The starting design is an antibody Fv modelled against a DNA repair protein RadC-like protein from Novosphingobium, where it sits mainly across two surface loops. All structures and binding effects here are computed rather than measured, so they may be mistaken.

Target: MLSRDFPPLLADMMGPLAREVLLIAYLDTHGHALGHVFLGGEDANAVHGRYRPLIAPALRLGAAGFLLAHNHPSGDPRPSAADIRATHGLQALGRALELEFADHLVVGGRQVTSMRACGLLGGRIERRRRAA

Starting design: VH: EVQLVQSGAEVKKPGESLKISCKGSGYTFTDYIIAWVRQMPGKGLEWMGMIDLESSYSRYSPSFQGQVTISADKSITTAYLQWSSLKASDTAMYYCARSDGLDFATPDYWGQGTLVTVSS VL: DIVMTQTPLSSPVTLGQPASISCRSSQSVVGSDGKNLLSWLQQRPGQPPRLLIYKESNRFSGVPDRFSGSGAGTDFTLKISRVEAEDVGVYYCMQWFQYPLTFGGGTKVEIK

Folding the sequences together gives this model.
């Protein structure tokens, strides 16, 4: 279950790490994990331009959606501009593939930032632009 | 060339404050972290903590949390290690070292060291 | 904290002969890319440490090929195939899998 207990578990697992690691959790229609992948090093850094390794397992698992989490080794829990851009790209790709983008969680030390809770997932702004 | 140049040796008394410096050159300072490492006389190396220059966030070893302050001034490409009240047990060599903050946390280049002597 | 245990404490070696230094971590230091996040440093007398080996077996720029690193599980080894006079000093392993970064206690290499 990727619910209220998941962010504290991420902080314990990813917060101490001295390198950036990306977790992708693949979810069913009830938000239960079907599987996950961890990416690190060059692969984690490449998340900003390479979507196929992130999305392909979702299709193989028959997932309804997916969730991202990564850590900042600095301890800074704030999403970077690059994190926001990558998130918006994956949201758009997920919409095209009928996959719900559940959230992007950023771990800094013992803190976890939800990009959905911070209003960083795009919201209704894209619809206003397209309604023109 | 990558260089980390530290401030000179210090002789202090218990209770005094101190701020030592580490100036980086020959690279893009804000792309890296600066770590501080203590070496007590005749002893091994101890990681004290780090500052990520991009974010300005600092992390400390539990042994040093609350004992020192790590900071930086990006405009002069300089990191600092600071005590508000020195103890005789702070007598040691202090090194700064840089590492890549994203992929490569192992220190690659080291400063020459700053000897701090605290005695009455 | 991950404890790094080095042996031996001192390694007197005849010039031109091999030296072998061991390091053990108290837990796995395998990163998500499958590599051991383990480095070896050299500290010559009166000098700062310098990086020799990173990610278990990769030599840093400018490090002679007589230095090599290897490992199995949580056990790591630094080897010097033929010790030269300039190799005198203290060698440290360190893990950078997680904070705080931690060092082994050091191994002194000296010419007997």
């Amino acid at each position: 279950m990727l619910s209220r207990d998941f962010p504290p578990l991420l902080a314990d697992m990813m917060g101490p790490l001295a390198r950036e690691v990306l977790l992708i959790a693949y979810l069913d229609t009830h938000g239960h994990a079907l599987g996950h992948v961890f990416l690190g090093g060059e692969d984690a850094n490449a998340v900003h331009g390479r979507y196929r390794p992130l999305i392909a397992p979702a299709l193989r698992l028959g997932a309804a959606g997916f969730l991202l989490a990564h850590n900042h080794p600095s301890g800074d829990p704030r999403p970077s501009a690059a994190d926001i851009r990558a998130t918006h790209g994956l949201q758009a790709l997920g919409r095209a593939l009928e996959l719900e983008f559940a959230d992007h969680l950023v771990v800094g030390g013992r803190q976890v930032t939800s990009m959905r809770a911070c209003g960083l997932l795009g919201g209704r702004i894209e619809r206003r632009r397209r309604a023109a | 060339e990558v260089q980390l140049v530290q401030s000179g040796a210090e002789v202090k008394k218990p209770g005094e404050s101190l701020k030592i410096s580490c100036k980086g050159s020959g690279y893009t300072f804000t792309d890296y972290i600066i770590a501080w490492v203590r070496q007590m006389p005749g002893k091994g190396l101890e990681w004290m903590g780090m500052i990520d220059l991009e974010s300005s966030y600092s992390r400390y070893s539990p042994s040093f949390q609350g004992q020192v302050t790590i900071s930086a001034d990006k405009s002069i490409t300089t990191a600092y290690l600071q005590w508000s009240s020195l103890k005789a047990s702070d007598t040691a060599m202090y090194y700064c070292a840089r590492s890549d903050g994203l992929d490569f946390a192992t220190p690659d280049y080291w400063g020459q060291g700053t000897l701090v002597t605290v005695s009455s | 904290d991950i404890v790094m245990t080095q042996t031996p404490l001192s390694s007197p070696v005849t010039l031109g002969q091999p030296a072998s230094i061991s390091c053990r971590s108290s837990q796995s230091v395998v990163g998500s890319d499958g590599k051991n996040l383990l480095s070896w440093l050299q500290q010559r007398p009166g000098q700062p440490p310098r990086l020799l080996i990173y990610k278990e077996s990769n030599r840093f720029s400018g490090v002679p090929d007589r230095f090599s690193g290897s490992g199995a599980g949580t056990d790591f080894t630094l080897k010097i195939s033929r010790v030269e006079a300039e190799d005198v000093g203290v060698y440290y392993c360190m893990q950078w899998f997680q904070y705080p970064l931690t060092f082994g206690g050091g191994t002194k290499v000296e010419i007997k």

Numbering is sequential along each chain. Binder residues carry VH or VL, and unlabelled residues are the target's.

On the first loop, VL Tyr99, VL Phe97 and VH Leu102 make backbone-to-backbone hydrogen bonds with Pro16, Ala18 and Glu20, respectively. Arg19 forms salt bridges with VH Asp103 and VL Asp33 and rests against VL Leu37 and VL Trp96. The second loop, Pro73 to Pro77, meets CDR-H2, with VH Tyr57 lying along it.

Round 1 combines VH Leu102→Phe and VL Ser32→Arg. The leucine pairs its backbone with Glu20, and the serine hydrogen bonds to the backbone of Gly40. Together the mutations are predicted to be very damaging. The variant has no reliable placement on the target, so there are no new contacts to interpret, and neither mutation can be blamed alone.

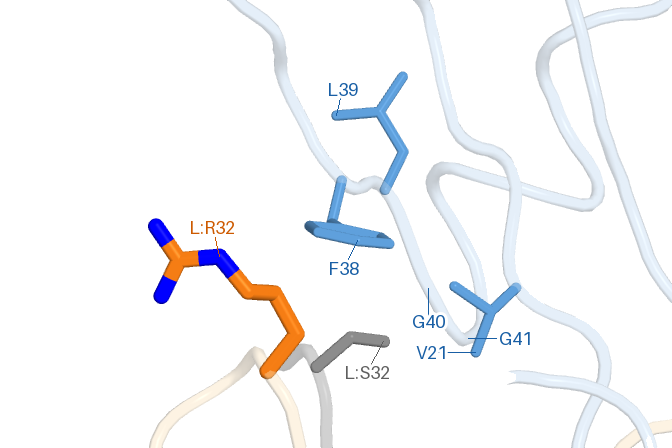
VL Ser32→Arg overlaid on the earlier pose near Val21, Phe38 and Gly40, with the old side chain gray, the new one orange and target residues blue. Dashes in these pictures mark polar contacts in a single prediction; some don't hold up in repeat predictions, and the text doesn't count them.

Round 2 makes VL Ser32→Phe alone, replacing the same CDR-L1 partner of Gly40. This is also predicted to be strongly damaging, and the binding geometry is uncertain. Perhaps, in this version of the loop, the ring gains too little to repay the loss of the serine's hydrogen bond.

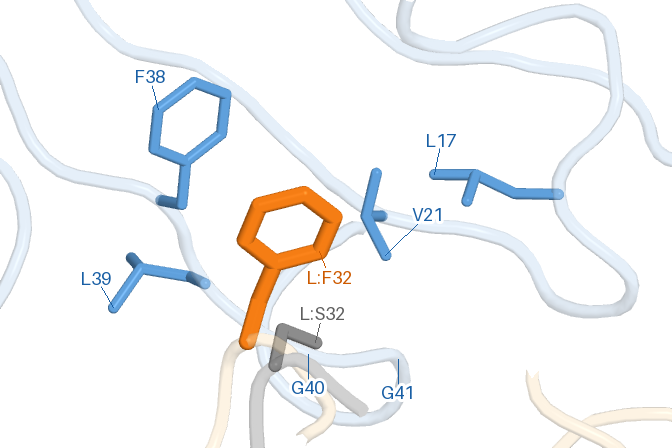
VL Ser32→Phe with Leu17, Val21, Phe38 and Gly40.

Round 3 tries VH Asp103→Trp in CDR-H3, where the aspartate holds Arg19 through a salt bridge and a backbone hydrogen bond. The predicted effect is severely damaging. No dependable complex emerges, so it is only an inference that the bulky indole fits poorly beside Arg19.

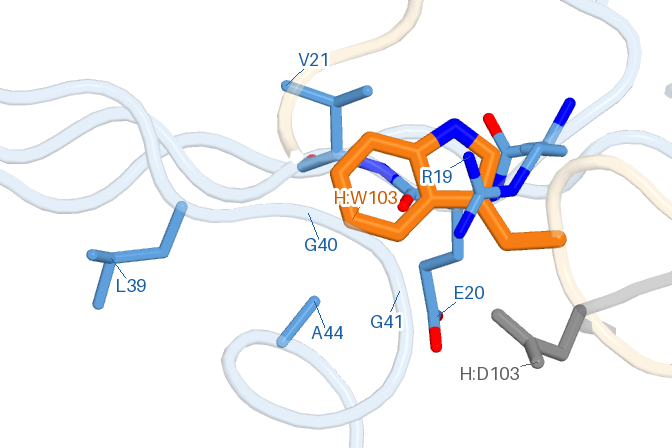
VH Asp103→Trp overlaid on the earlier pose near Arg19, Glu20 and Gly40.

Round 4 is VL Tyr99→Phe in CDR-L3. Besides its backbone bond to Pro16, the tyrosine leans on Ala18 and Pro73, spanning both loops. Removing just its hydroxyl is predicted to be highly damaging. The variant cannot be placed with confidence, but the result suggests that the ring's polar tip matters.

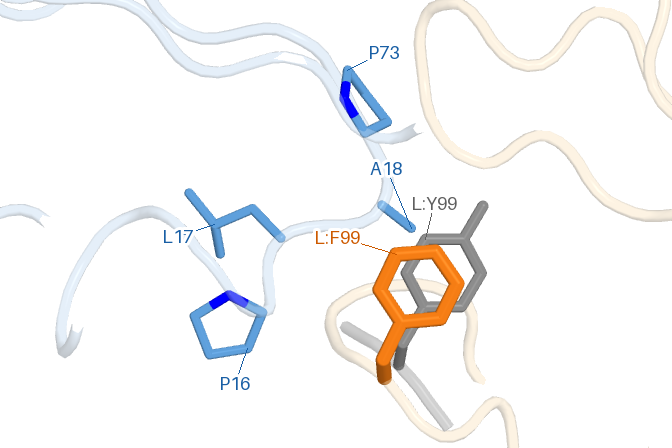
VL Tyr99→Phe overlaid on the earlier pose beside Pro16, Ala18 and Pro73.

Round 5 pairs VH Arg59→Glu with VH Ala105→Gly. The arginine hydrogen bonds to the backbones of Gly15 and Pro73 and touches Ser74, while the alanine contacts Ala18. The pair is predicted to be very damaging, with no trustworthy pose. Glutamate cannot donate hydrogen bonds to backbone carbonyls, and glycine trades a methyl group for flexibility, so either could contribute.

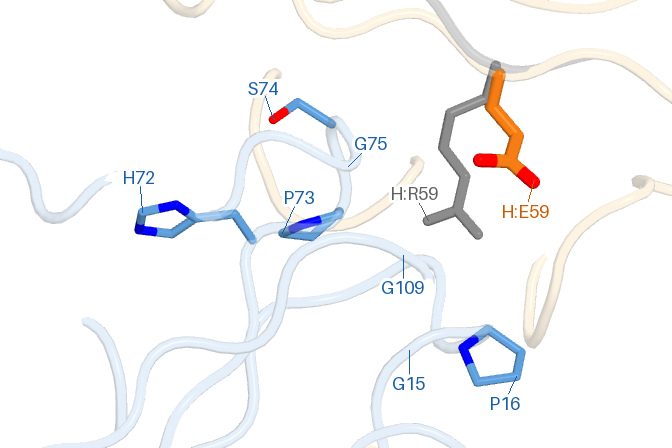
VH Arg59→Glu overlaid on the earlier pose near Gly15, Pro73 and Ser74.

Round 6 tests VL Tyr99→Asp, again replacing the ring against Ala18 and Pro73. It is predicted to be damaging, so the start remains the working design. The placement is again unresolved. Aspartate is polar but probably too short to stand in for tyrosine, and no contacts explain why it costs less than phenylalanine.

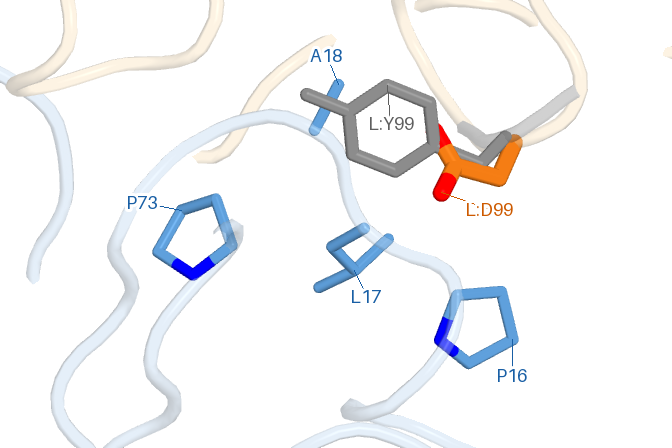
VL Tyr99→Asp overlaid on the earlier pose beside Pro16, Leu17, Ala18 and Pro73.

Round 7 introduces VH Ile33→Tyr in CDR-H1, where the isoleucine has no consistent contact with the target. The mutation is predicted to be strongly advantageous and enters the working design. The tyrosine lies against Pro73 and Ser74 and hydrogen bonds to the Ser74 backbone. Elsewhere, VH Met50 now touches Ser74, VH Gly101 pairs its backbone with Glu20, and VH Leu102 packs against that glutamate. The longer side chain probably closes a gap, offering a flat face to the proline and a polar group to the exposed backbone.

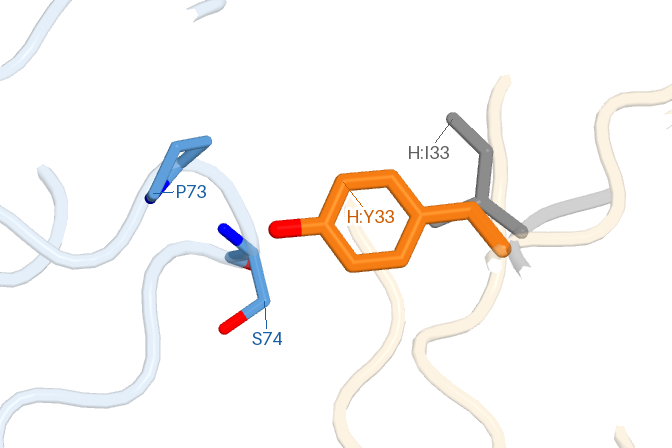
VH Ile33→Tyr with Pro73 and Ser74.

Round 8 makes VL Trp96→Met, changing a CDR-L3 residue that rests on Arg19. Relative to the new working design, this is predicted to be damaging, and it is dropped. Methionine only grazes Ala18, and the bond from VL Ser32 to Gly40 disappears. A broad aromatic surface likely supports arginine better than a thin, flexible chain.

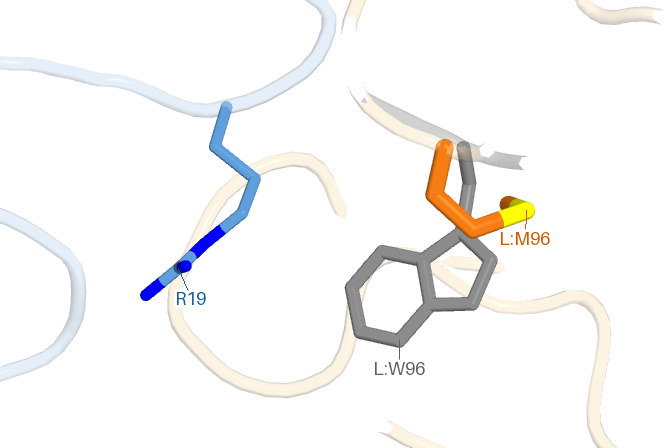
VL Trp96→Met beside Arg19.

Round 9 brings together VH Leu102→Gly and VL Gly31→Phe. The leucine packs against Glu20, whereas the CDR-L1 glycine has no lasting target contact. The combination is predicted to be advantageous, and both mutations are carried forward. VH Gly102 merely brushes Arg19, but VL Phe31 covers Arg19, Val21 and Gly40. VH Ser55 regains contact with Asp76, while VL Ser32 loses its bond to Gly40. The added ring is a plausible source of the gain, though its effect cannot be separated from that of trimming CDR-H3.

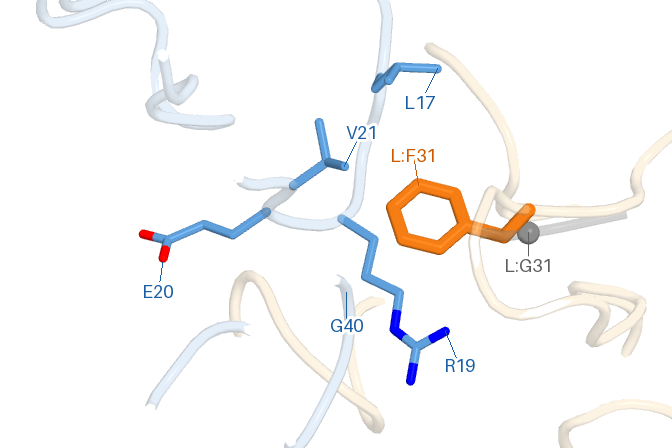
VL Gly31→Phe with Arg19, Val21 and Gly40.

Round 10 returns to VL Ser32→Phe. The serine now only skims Val21, Phe38, Leu39 and Gly40. This time the mutation is predicted to be advantageous, and it joins the working design. The ring settles against Val21 and Phe38, hydrophobic residues on the target's strands. The reversal from round 2 may arise because the serine no longer has a hydrogen bond to give up, or because the neighbouring VL Phe31 helps position the loop. A mutation's value can depend on the changes already made around it.

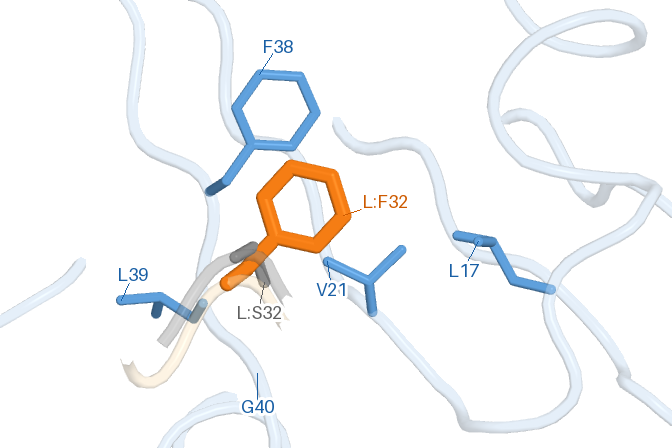
VL Ser32→Phe with Val21, Phe38, Leu39 and Gly40.

Round 11 combines VH Ser58→Gln and VL Tyr99→Ser. VH Ser58 hardly reaches Ser74. The tyrosine keeps its backbone bond to Pro16, contacts Leu17, Ala18 and Pro73, and now also hydrogen bonds to the Pro73 backbone. The variant is predicted to be very damaging and is set aside. It gives no credible pose. Losing the tyrosine's reach and packing would fit rounds 4 and 6, but the glutamine may share responsibility.

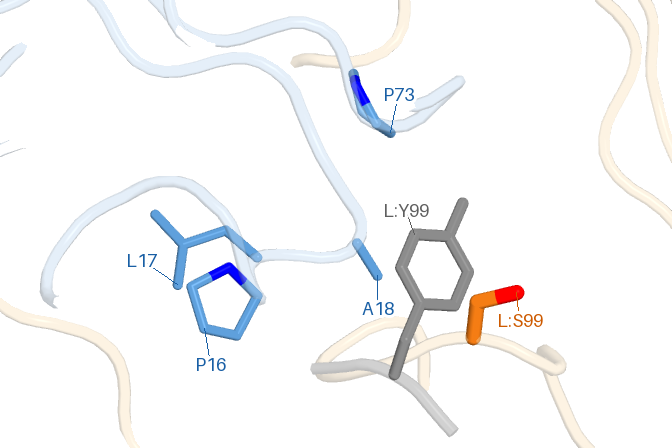
VL Tyr99→Ser with Pro16, Leu17, Ala18 and Pro73.

Round 12 couples VH Ser58→Ala, at that same marginal Ser74 contact, with VL Asp33→Glu. The aspartate forms a salt bridge with Arg19 and sits against Gly40. The changes are predicted to be severely damaging, and neither is kept. The alanine still just grazes Ser74, while the glutamate loses the salt bridge and ends up near the like-charged Asp43. Other contacts shift too: VH Tyr57 trades packing with Ser74 for a bond to the Gly75 backbone, VH Ser55 leaves Asp76, and VL Phe31 leaves Glu20. One extra methylene may turn attraction into repulsion, although the glutamate is not tested alone.

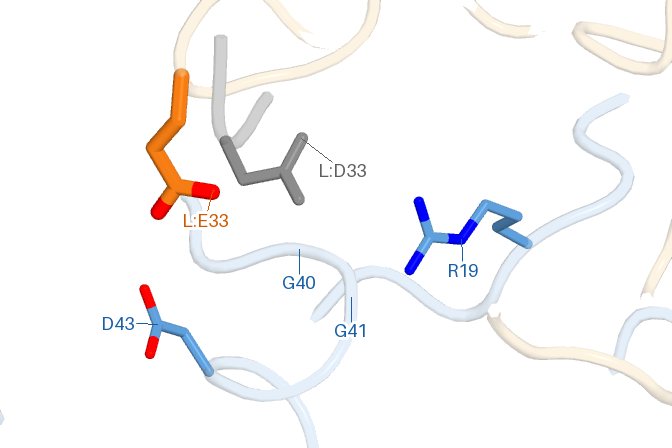
VL Asp33→Glu with Arg19, Gly40 and Asp43.

Round 13 tries VL Glu56→Ser, at a CDR-L2 position with no persistent target contact. It is predicted to be tolerated, with essentially no change, and the working design keeps its glutamate. Serine does not engage the target either, which probably explains the indifference.

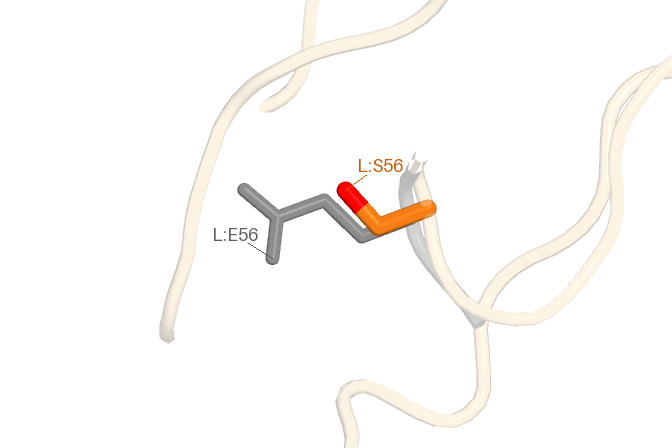
VL Glu56→Ser, with no target residue near enough to draw.

Round 14 makes VH Asp103→Lys, reversing the charge of a salt-bridge partner of Arg19. The swap is predicted to be tolerated, about level with the working design, and is not adopted. Lysine makes a backbone hydrogen bond with Arg19 and another hydrogen bond to Asn45. VL Trp96 regains packing against Arg19, while VH Gly101 loses its bond to Glu20. The gains may offset the losses. This hints that tryptophan's problem in round 3 is more than the missing charge, though the backgrounds differ.

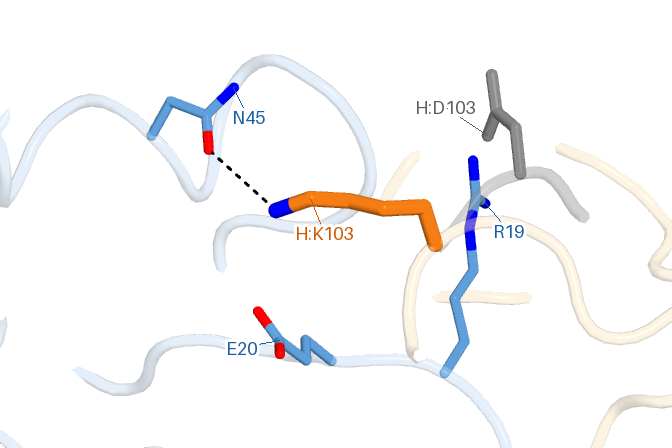
VH Asp103→Lys with Arg19, Glu20 and Asn45.

The best design overall is the one from round 10, carrying VH Ile33→Tyr, VH Leu102→Gly, VL Gly31→Phe and VL Ser32→Phe. This set is predicted to be strongly advantageous over the start, and its interface is modelled with confidence.

Final design: VH: EVQLVQSGAEVKKPGESLKISCKGSGYTFTDYYIAWVRQMPGKGLEWMGMIDLESSYSRYSPSFQGQVTISADKSITTAYLQWSSLKASDTAMYYCARSDGGDFATPDYWGQGTLVTVSS VL: DIVMTQTPLSSPVTLGQPASISCRSSQSVVFFDGKNLLSWLQQRPGQPPRLLIYKESNRFSGVPDRFSGSGAGTDFTLKISRVEAEDVGVYYCMQWFQYPLTFGGGTKVEIK

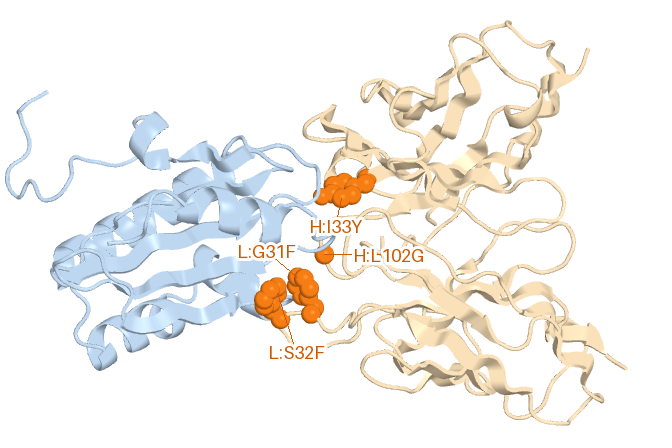
The whole final complex, with the target pale blue, the binder pale orange and side chains that differ from the start as orange spheres.

For this target, the predictions favor a binder that hydrogen bonds to exposed loop backbone and covers the adjoining surface with aromatic rings. Around Pro73 and Ser74, that means tyrosines at VH 33 and VL 99, supported by VH Tyr57 and the hydrogen bond donors of VH Arg59. Around Val21 and Phe38, it means phenylalanines at VL 31 and VL 32, the latter favored only with the other retained mutations present. Arg19 is best served by the short acid VL Asp33 and the broad ring of VL Trp96, while VH 103 accepts aspartate or lysine. The backbone pairing of VL Tyr99, VL Phe97 and VH Gly101 with Pro16, Ala18 and Glu20 completes the modelled grip.

The predictions argue against replacing VL Tyr99, even with phenylalanine, and against methionine at VL 96 or tryptophan at VH 103. Glutamate at VL 33 or VH 59 and arginine at VL 32 also look unfavorable, though each is seen only alongside a second mutation.